# Side-chain substitutions in a minibinder against alpha-ribazole phosphatase

A helical tryptophan among aromatic neighbours is the most distinctive residue of the site examined here, which also includes several arginines and aspartates. The target was alpha-ribazole phosphatase from Sulfuriferula, possibly a single domain of it, and the binder was a 71-residue minibinder.

Target sequence: MTELILIRHTRVAVTGVCYGRSEVALADSFADEVSHVQAQLVGVNVSAYYASPSKRCVDLIAQISSAFTVDTRLMELDFGAWEGLNWDDIDRQAIDLWAQDYVNSAPPSGESYAQLAQRVAAFIRHIPPLTCVVVITHAGVIRAVNALLNNISLVDSFAFQPACGELYRYALSEFRQYPSA

Starting binder: NDEDEEDVLEFLRKKIKRLMKKHGDNMPDLLDELQDELEKYVEENDVSEINARKYLSIMLAMVGFFFDNSQ

Predicted complex (target, then binder):
């Protein structure tokens, strides 16, 4: 049985801007948030550390462990042409069409939430049989894992809003089956 | 129908935009007020239970995708 601990990166410095793959600066609270994450991990015997390659995730995990694996399957949703735009500036018709099927529709030149869920499921399926694994990643990834492990549809998965710097714990022994695609 | 879905999407877009400006990064207060606004919309427009659930899911996804990426 493997315990999986998911952590969302610390707060970012920008507001109102769409970013998934794009790099963004961290908020000034980084040091305090690192301390909060470290405090939550006291007494946890971690077997392996993984992180999204995004700088906001690598900067956090580097404060916690000198050894970790970067995995691109842990990246946030690729928002494609919407990356770097203010929310107000994204084409209104495009957002409305996307909203009508936000699981299977992709932002232009981006990826769908279903595609994100598939690569995240593949990552989970390939975690070595270790005692405890810590993963530093993004809200969309944590939301997808939560849906997968609790048998929640992707349509309904947005009821869960993971907070930056908080730990979300799961037991993988109940999941080691192929996820439905 | 398509016209009803366009109406609720316009409603949600306007409310999310306003509430993001009002609440900034305060997700709990934003979601509480937005859910209240959607409940009023559902009651005022006699939205079916099935569609009310659909609109709530869309609302949560729009906030989750755009607010989470702003935080």
């Amino acid at each position: 049985m493997t315990e999986l601990i998911l952590i969302r990166h610390t707060r970012v410095a920008v507001t109102g801007v769409c970013y998934g793959r794009s790099e963004v600066a961290l908020a000034d609270s980084f040091a305090d948030e690192v301390s909060h994450v470290q405090a939550q991990l006291v007494g946890v015997n971690v077997s392996a550390y993984y992180a999204s390659p995004s700088k906001r995730c690598v900067d956090l995990i580097a404060q916690i462990s000198s050894a970790f694996t970067v995995d691109t399957r842990l990246m946030e949703l690729d928002f494609g042409a919407w990356e770097g735009l203010n929310w107000d500036d994204i084409d209104r018709q495009a957002i409305d069409l996307w909203a009508q099927d936000y699981v299977n529709s992709a932002p232009p030149s981006g990826e769908s939430y279903a595609q994100l869920a598939q690569r995240v499921a593949a990552f989970i399926r390939h975690i070595p049989p270790l005692t405890c694994v810590v993963v530093i990643t993004h809200a969309g990834v944590i939301r997808a894992v939560n849906a997968l492990l609790n048998n929640i549809s992707l349509v309904d998965s947005f009821a869960f809003q993971p907070a930056c710097g908080e730990l979300y714990r799961y037991a993988l022994s109940e999941f080691r089956q192929y996820p439905s695609a | 129908n398509d016209e009803d879905e366009e109406d609720v999407l316009e409603f949600l877009r306007k409310k999310i935009k306003r509430l993001m400006k009002k609440h900034g990064d305060n997700m709990p207060d934003l979601l509480d007020e937005l859910q209240d606004e959607l409940e009023k919309y559902v009651e005022e427009n006699d939205v079916s239970e099935i569609n009310a659930r659909k609109y709530l899911s869309i609302m949560l996804a729009m906030v989750g995708f755009f607010f989470d990426n702003s935080q």

All structures were predicted, and all changes in binding were computed from them rather than measured. Each step was compared with the reference, the best design up to that point, and substitutions were carried forward only where stated.

## 1. Position 27

The predicted binding outlook for M27F was neutral. Met27, in the binder's second helix, had no consistent contact with the target, and phenylalanine only grazed the target's Gln161. The ring probably lay too far out to bury much surface.

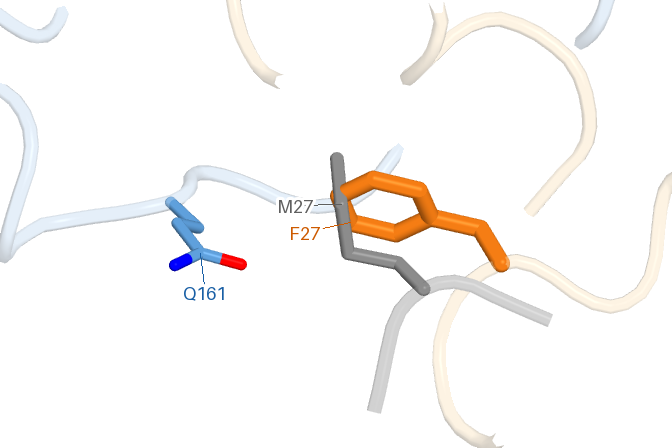
M27F beside Gln161, with the old side chain in gray, the new one in orange and target residues in blue. These views use one predicted model apiece and draw its polar contacts as dashes; the text goes by what most predictions agree on, which may be fewer bonds.

## 2. Position 61

With A61S, the binder's predicted hold on the target became far looser. Ala61, in its third helix, had nestled against the target's Tyr102 and Phe158. The variant could not be placed reliably, so its contacts were unknown, but a hydroxyl plausibly suited this nonpolar spot less than a methyl group did.

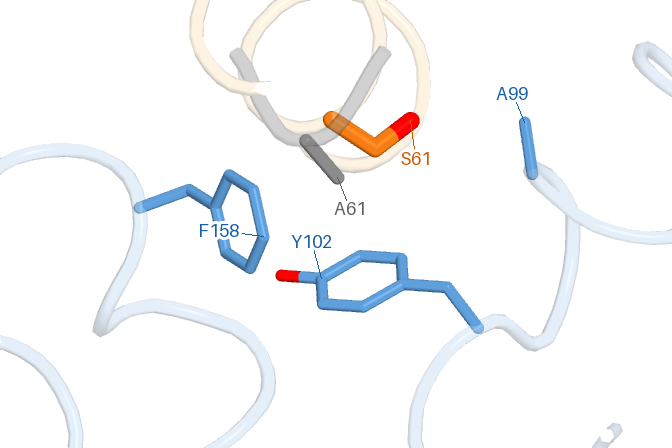
A61S with the target's Ala99, Tyr102 and Phe158.

## 3. Position 68

The bottom line on D68K was poorer predicted binding. Asp68, in the binder's C-terminal tail, had formed salt bridges with the target's Arg8 and Arg143. Lysine instead lay against Thr15 and near the like charge of Arg11. The tail's hydrogen bonds rearranged, and the binder's Phe65 lost the target's Tyr102. A positive charge seemed ill suited to this arginine-rich region.

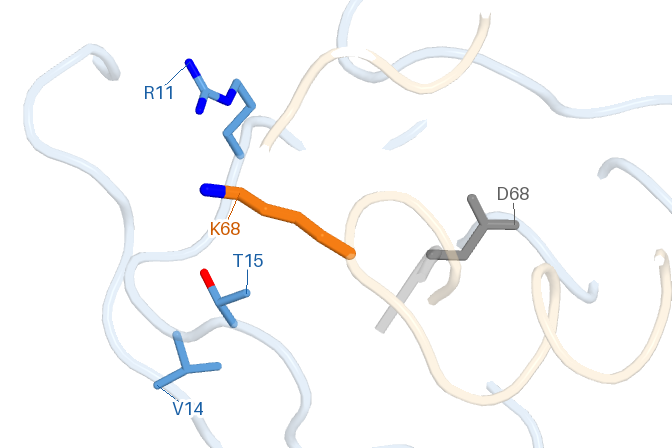
D68K with the target's Arg11, Val14 and Thr15, the old binder overlaid on the new pose.

## 4. Position 68

Variant D68T behaved in the model as the equal of the reference. Threonine kept the backbone hydrogen bond to the target's Arg8 but gave up the salt bridges. Those bridges therefore appeared dispensable, and lysine's penalty more likely came from its charge or length.

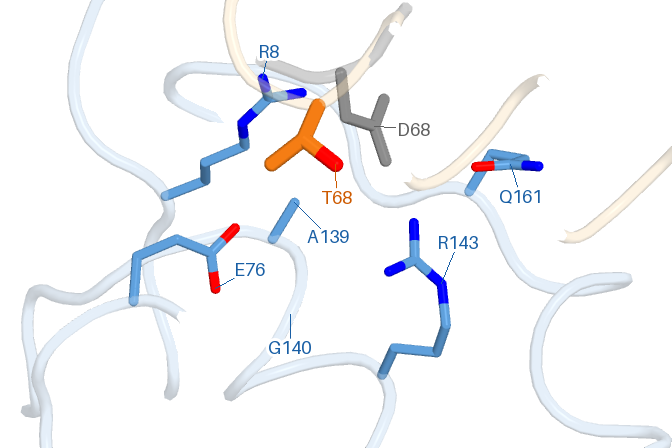
D68T with target residues including Arg8, Glu76 and Arg143.

## 5. Position 5

For E5D, the computed outlook was neutral. Glutamate and aspartate, at this position in the binder's first helix, each merely brushed the target's Gln100. Shortening the side chain preserved its charge and apparently sacrificed little.

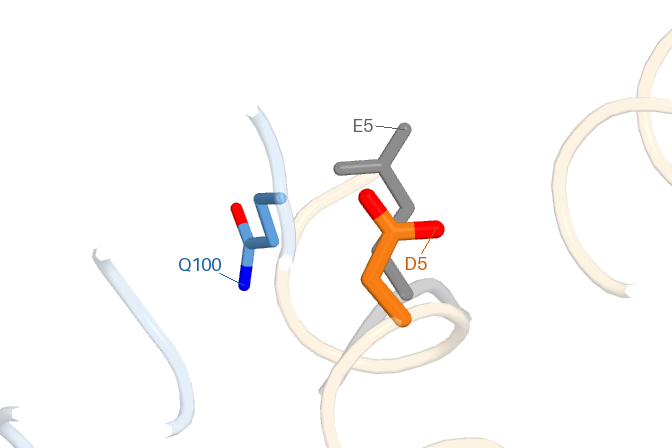
E5D beside the target's Gln100.

## 6. Position 60

L60Q left the predicted hold neither tighter nor looser. Like leucine, glutamine rested against the target's Phe158 and Ala159 from the binder's third helix, and its backbone added a hydrogen bond to Gln161. Its methylene groups may have supplied enough of the packing that leucine had provided.

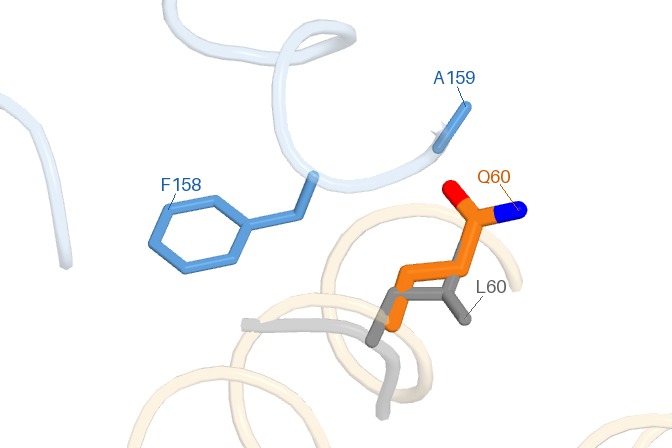
L60Q with the target's Phe158 and Ala159.

## 7. Position 61

The verdict on A61Y was much poorer predicted binding. Again no trustworthy pose emerged. Tyrosine was probably too large for the space that alanine occupied against the target's Tyr102 and Phe158. Taken with serine, this suggested a need for a side chain both small and nonpolar.

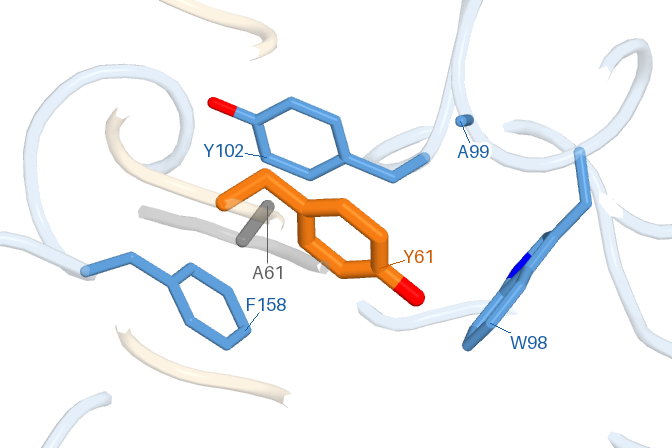
A61Y with the target's Trp98, Ala99, Tyr102 and Phe158.

## 8. Positions 57, 65 and 71

The variant combining S57K, F65R and Q71S behaved in the model as a severely compromised binder. Phe65, in the third helix, had filled a pocket formed by the target's Leu77, Phe79, Trp98, Tyr102, Tyr113 and Phe158, of which arginine reached only Trp98 and Phe158. Lys57 traded serine's backbone hydrogen bond to the target's Tyr102 for a salt bridge with Asp156, while Ser71 kept glutamine's backbone pairing with Val12. Placing a charge in the aromatic pocket was the likeliest cause, although no substitution was tested alone.

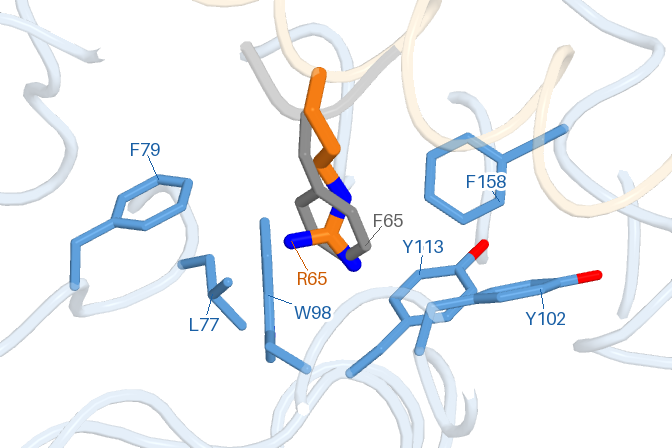
F65R with the target's Leu77, Phe79, Trp98, Tyr102, Tyr113 and Phe158.

## 9. Position 70

The predicted outlook for S70D was neutral. Ser70, in the tail, had touched the target's Thr15 and hydrogen-bonded to the backbone of Gly16. Aspartate instead formed a salt bridge with Arg8 and a hydrogen bond with His9. The binder's Asp68 and Asn69 lost backbone hydrogen bonds, perhaps cancelling the gain.

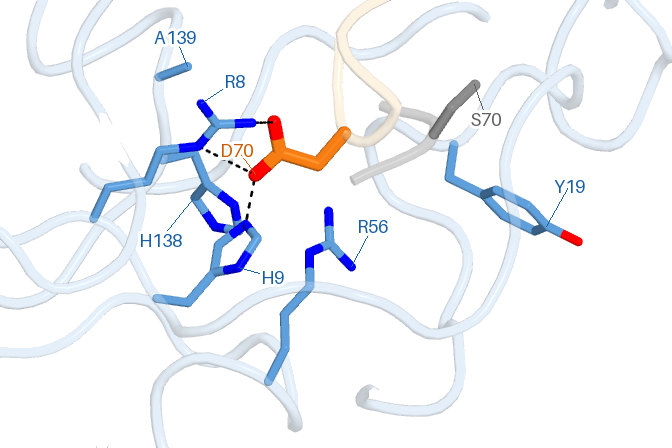
S70D with target residues including Arg8, His9 and Tyr19, the old binder overlaid on the new pose.

## 10. Position 60

L60Y neither tightened nor loosened the modelled hold. Tyrosine preserved leucine's contacts with the target's Phe158 and Ala159. The position evidently had room for a ring but drew no benefit from it.

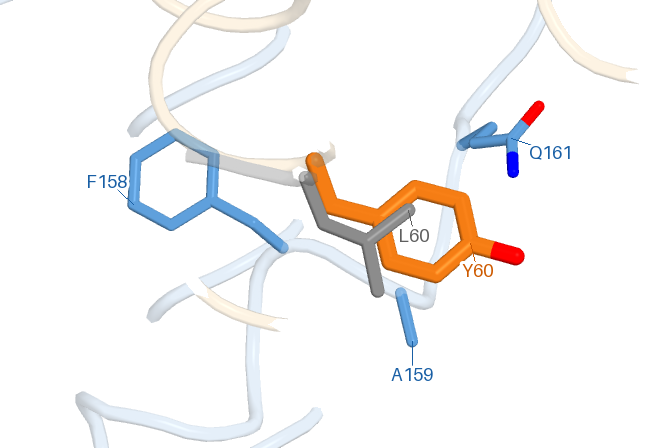
L60Y with the target's Phe158, Ala159 and Gln161.

## 11. Position 66

The bottom line on F66M was improved predicted binding, and the variant became the reference. Phe66, in the third helix, had contacted the target's Trp82, Trp87, Ile95 and Trp98, whereas methionine retained only Trp87. Elsewhere, the binder's Met27 met Gln161 and its Phe67 backbone bonded to Arg8, while Asp68 lost its salt bridge to that arginine. The contacts did not readily explain the gain, though a flexible side chain may have let the helix settle more comfortably.

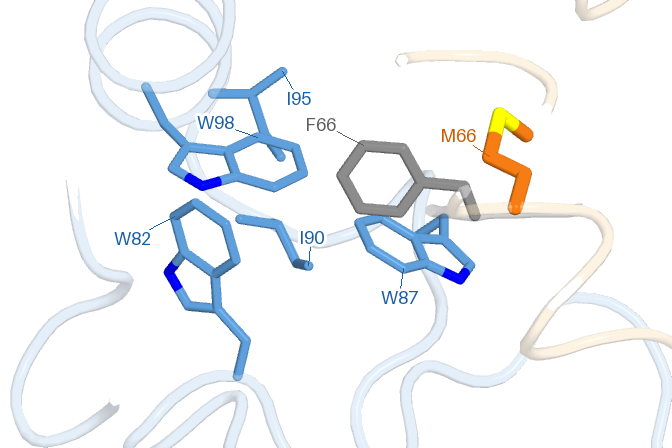
F66M with the target's Trp82, Trp87, Ile90, Ile95 and Trp98.

## 12. Positions 5, 54 and 70

The variant carrying E5I, K54R and S70G behaved in the model as an improved binder and became the reference. Ile5 sat against the target's Gln100, which glutamate had only skimmed. Arg54, in the third helix, also came within faint reach of Gln100, where lysine had made no lasting contact. Gly70 exchanged serine's light contacts around the target's Thr15 for equally light ones with Arg8 and Cys164, remaining near Tyr19.

The binder's Glu10 and Lys17 gained salt bridges to the target's Arg92 and Asp88, respectively, and Met66 reached Ile95. Closer seating of the first helix may have helped, but no single substitution could be credited.

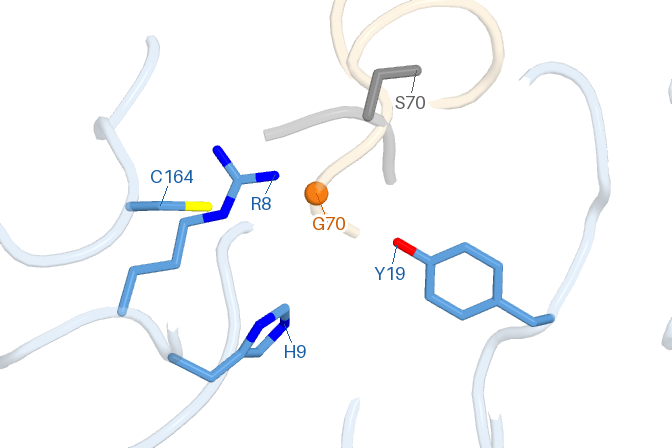
S70G with the target's Arg8, His9, Tyr19 and Cys164, the old binder overlaid on the new pose.

## 13. Position 60

For L60I, the predicted outlook was strongly negative. Isoleucine kept the target's Phe158 but lost leucine's contact with Ala159 and its backbone hydrogen bond to Gln161. The binder's Phe65 also slipped away from Leu77 and Tyr102, and its Asp25 lost a salt bridge to Arg11. Since glutamine and tyrosine had been tolerated, albeit in an earlier reference, branching at the beta carbon may have disturbed the seating of the helix.

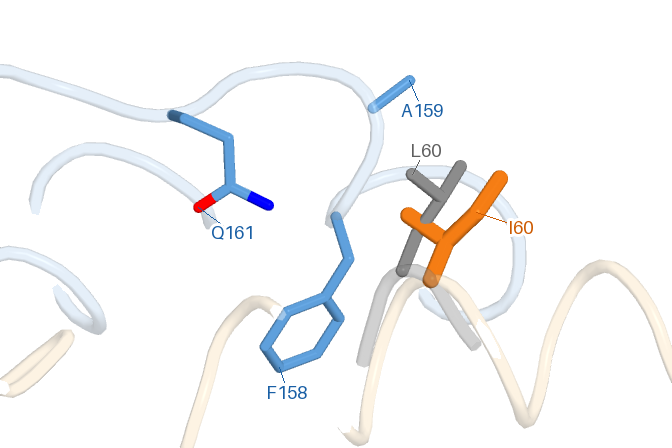
L60I with the target's Phe158, Ala159 and Gln161.

## 14. Positions 57, 69 and 71

Together, S57K, N69G and Q71S made the predicted hold neither tighter nor looser. Lys57 again replaced the bond to the target's Tyr102 with a salt bridge to Asp156. Gly69 surrendered asparagine's contact with Thr15 and hydrogen bonds to Gly16 and Tyr19. Ser71 bonded to Arg8 and His9, where glutamine had only grazed Arg8. Gains and losses may have balanced. The tolerance of S57K and Q71S here also pointed further toward F65R as the liability in step 8.

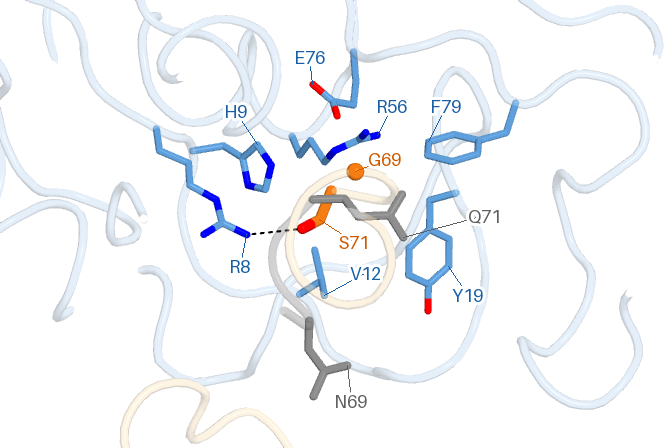
Q71S and N69G with target residues including Arg8, His9, Val12, Tyr19 and Phe79.

## 15. Position 20

The verdict on M20R was poorer predicted binding. Met20, in the first helix, had made no persistent target contact, and arginine only brushed the target's Thr15. The binder's Phe65 meanwhile lost Tyr113, which hinted at an indirect shift, but the contacts left the cause unclear.

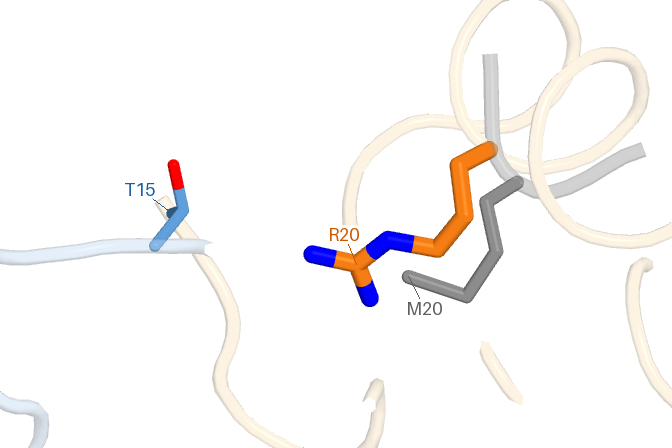
M20R beside the target's Thr15.

## The resulting design

The best design was that of step 12, carrying E5I, K54R, F66M and S70G. Its interface was modelled with confidence, and its predicted binding was far better than that of the starting design.

Final binder: NDEDIEDVLEFLRKKIKRLMKKHGDNMPDLLDELQDELEKYVEENDVSEINARRYLSIMLAMVGFMFDNGQ

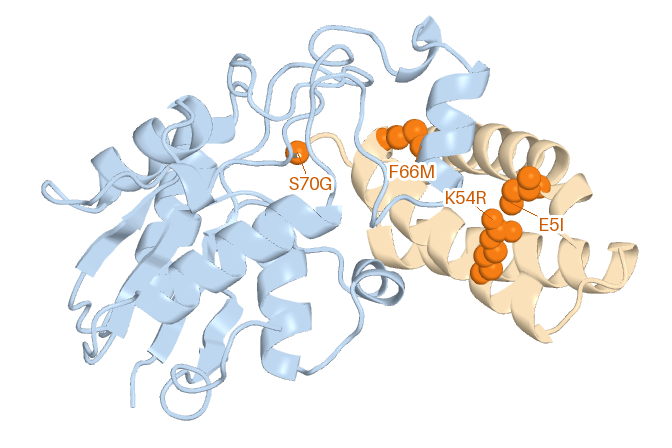
The final complex, with the target in pale blue, the binder in pale orange and side chains that differ from the start as orange spheres.

## What the predictions favored

The predictions favored an interface built on the binder's third helix, with Phe65 in the aromatic pocket and small, nonpolar Ala61 against the target's Tyr102 and Phe158. Position 60 accepted leucine, glutamine or tyrosine, and position 66 did better with methionine than phenylalanine beside the target's Trp87.

The first helix added charge pairs, with the binder's Glu10, Arg13 and Lys17 meeting the target's Arg92, Asp96 and Asp88, respectively. Ile5, Arg54 and Gly70 were favored only as a set. The tail tolerated several polar arrangements, and a new salt bridge there brought no net gain.

The predictions argued against a polar or bulky side chain at binder position 61, isoleucine at 60, lysine at 68, arginine at 20 and, less directly, a charge in place of Phe65.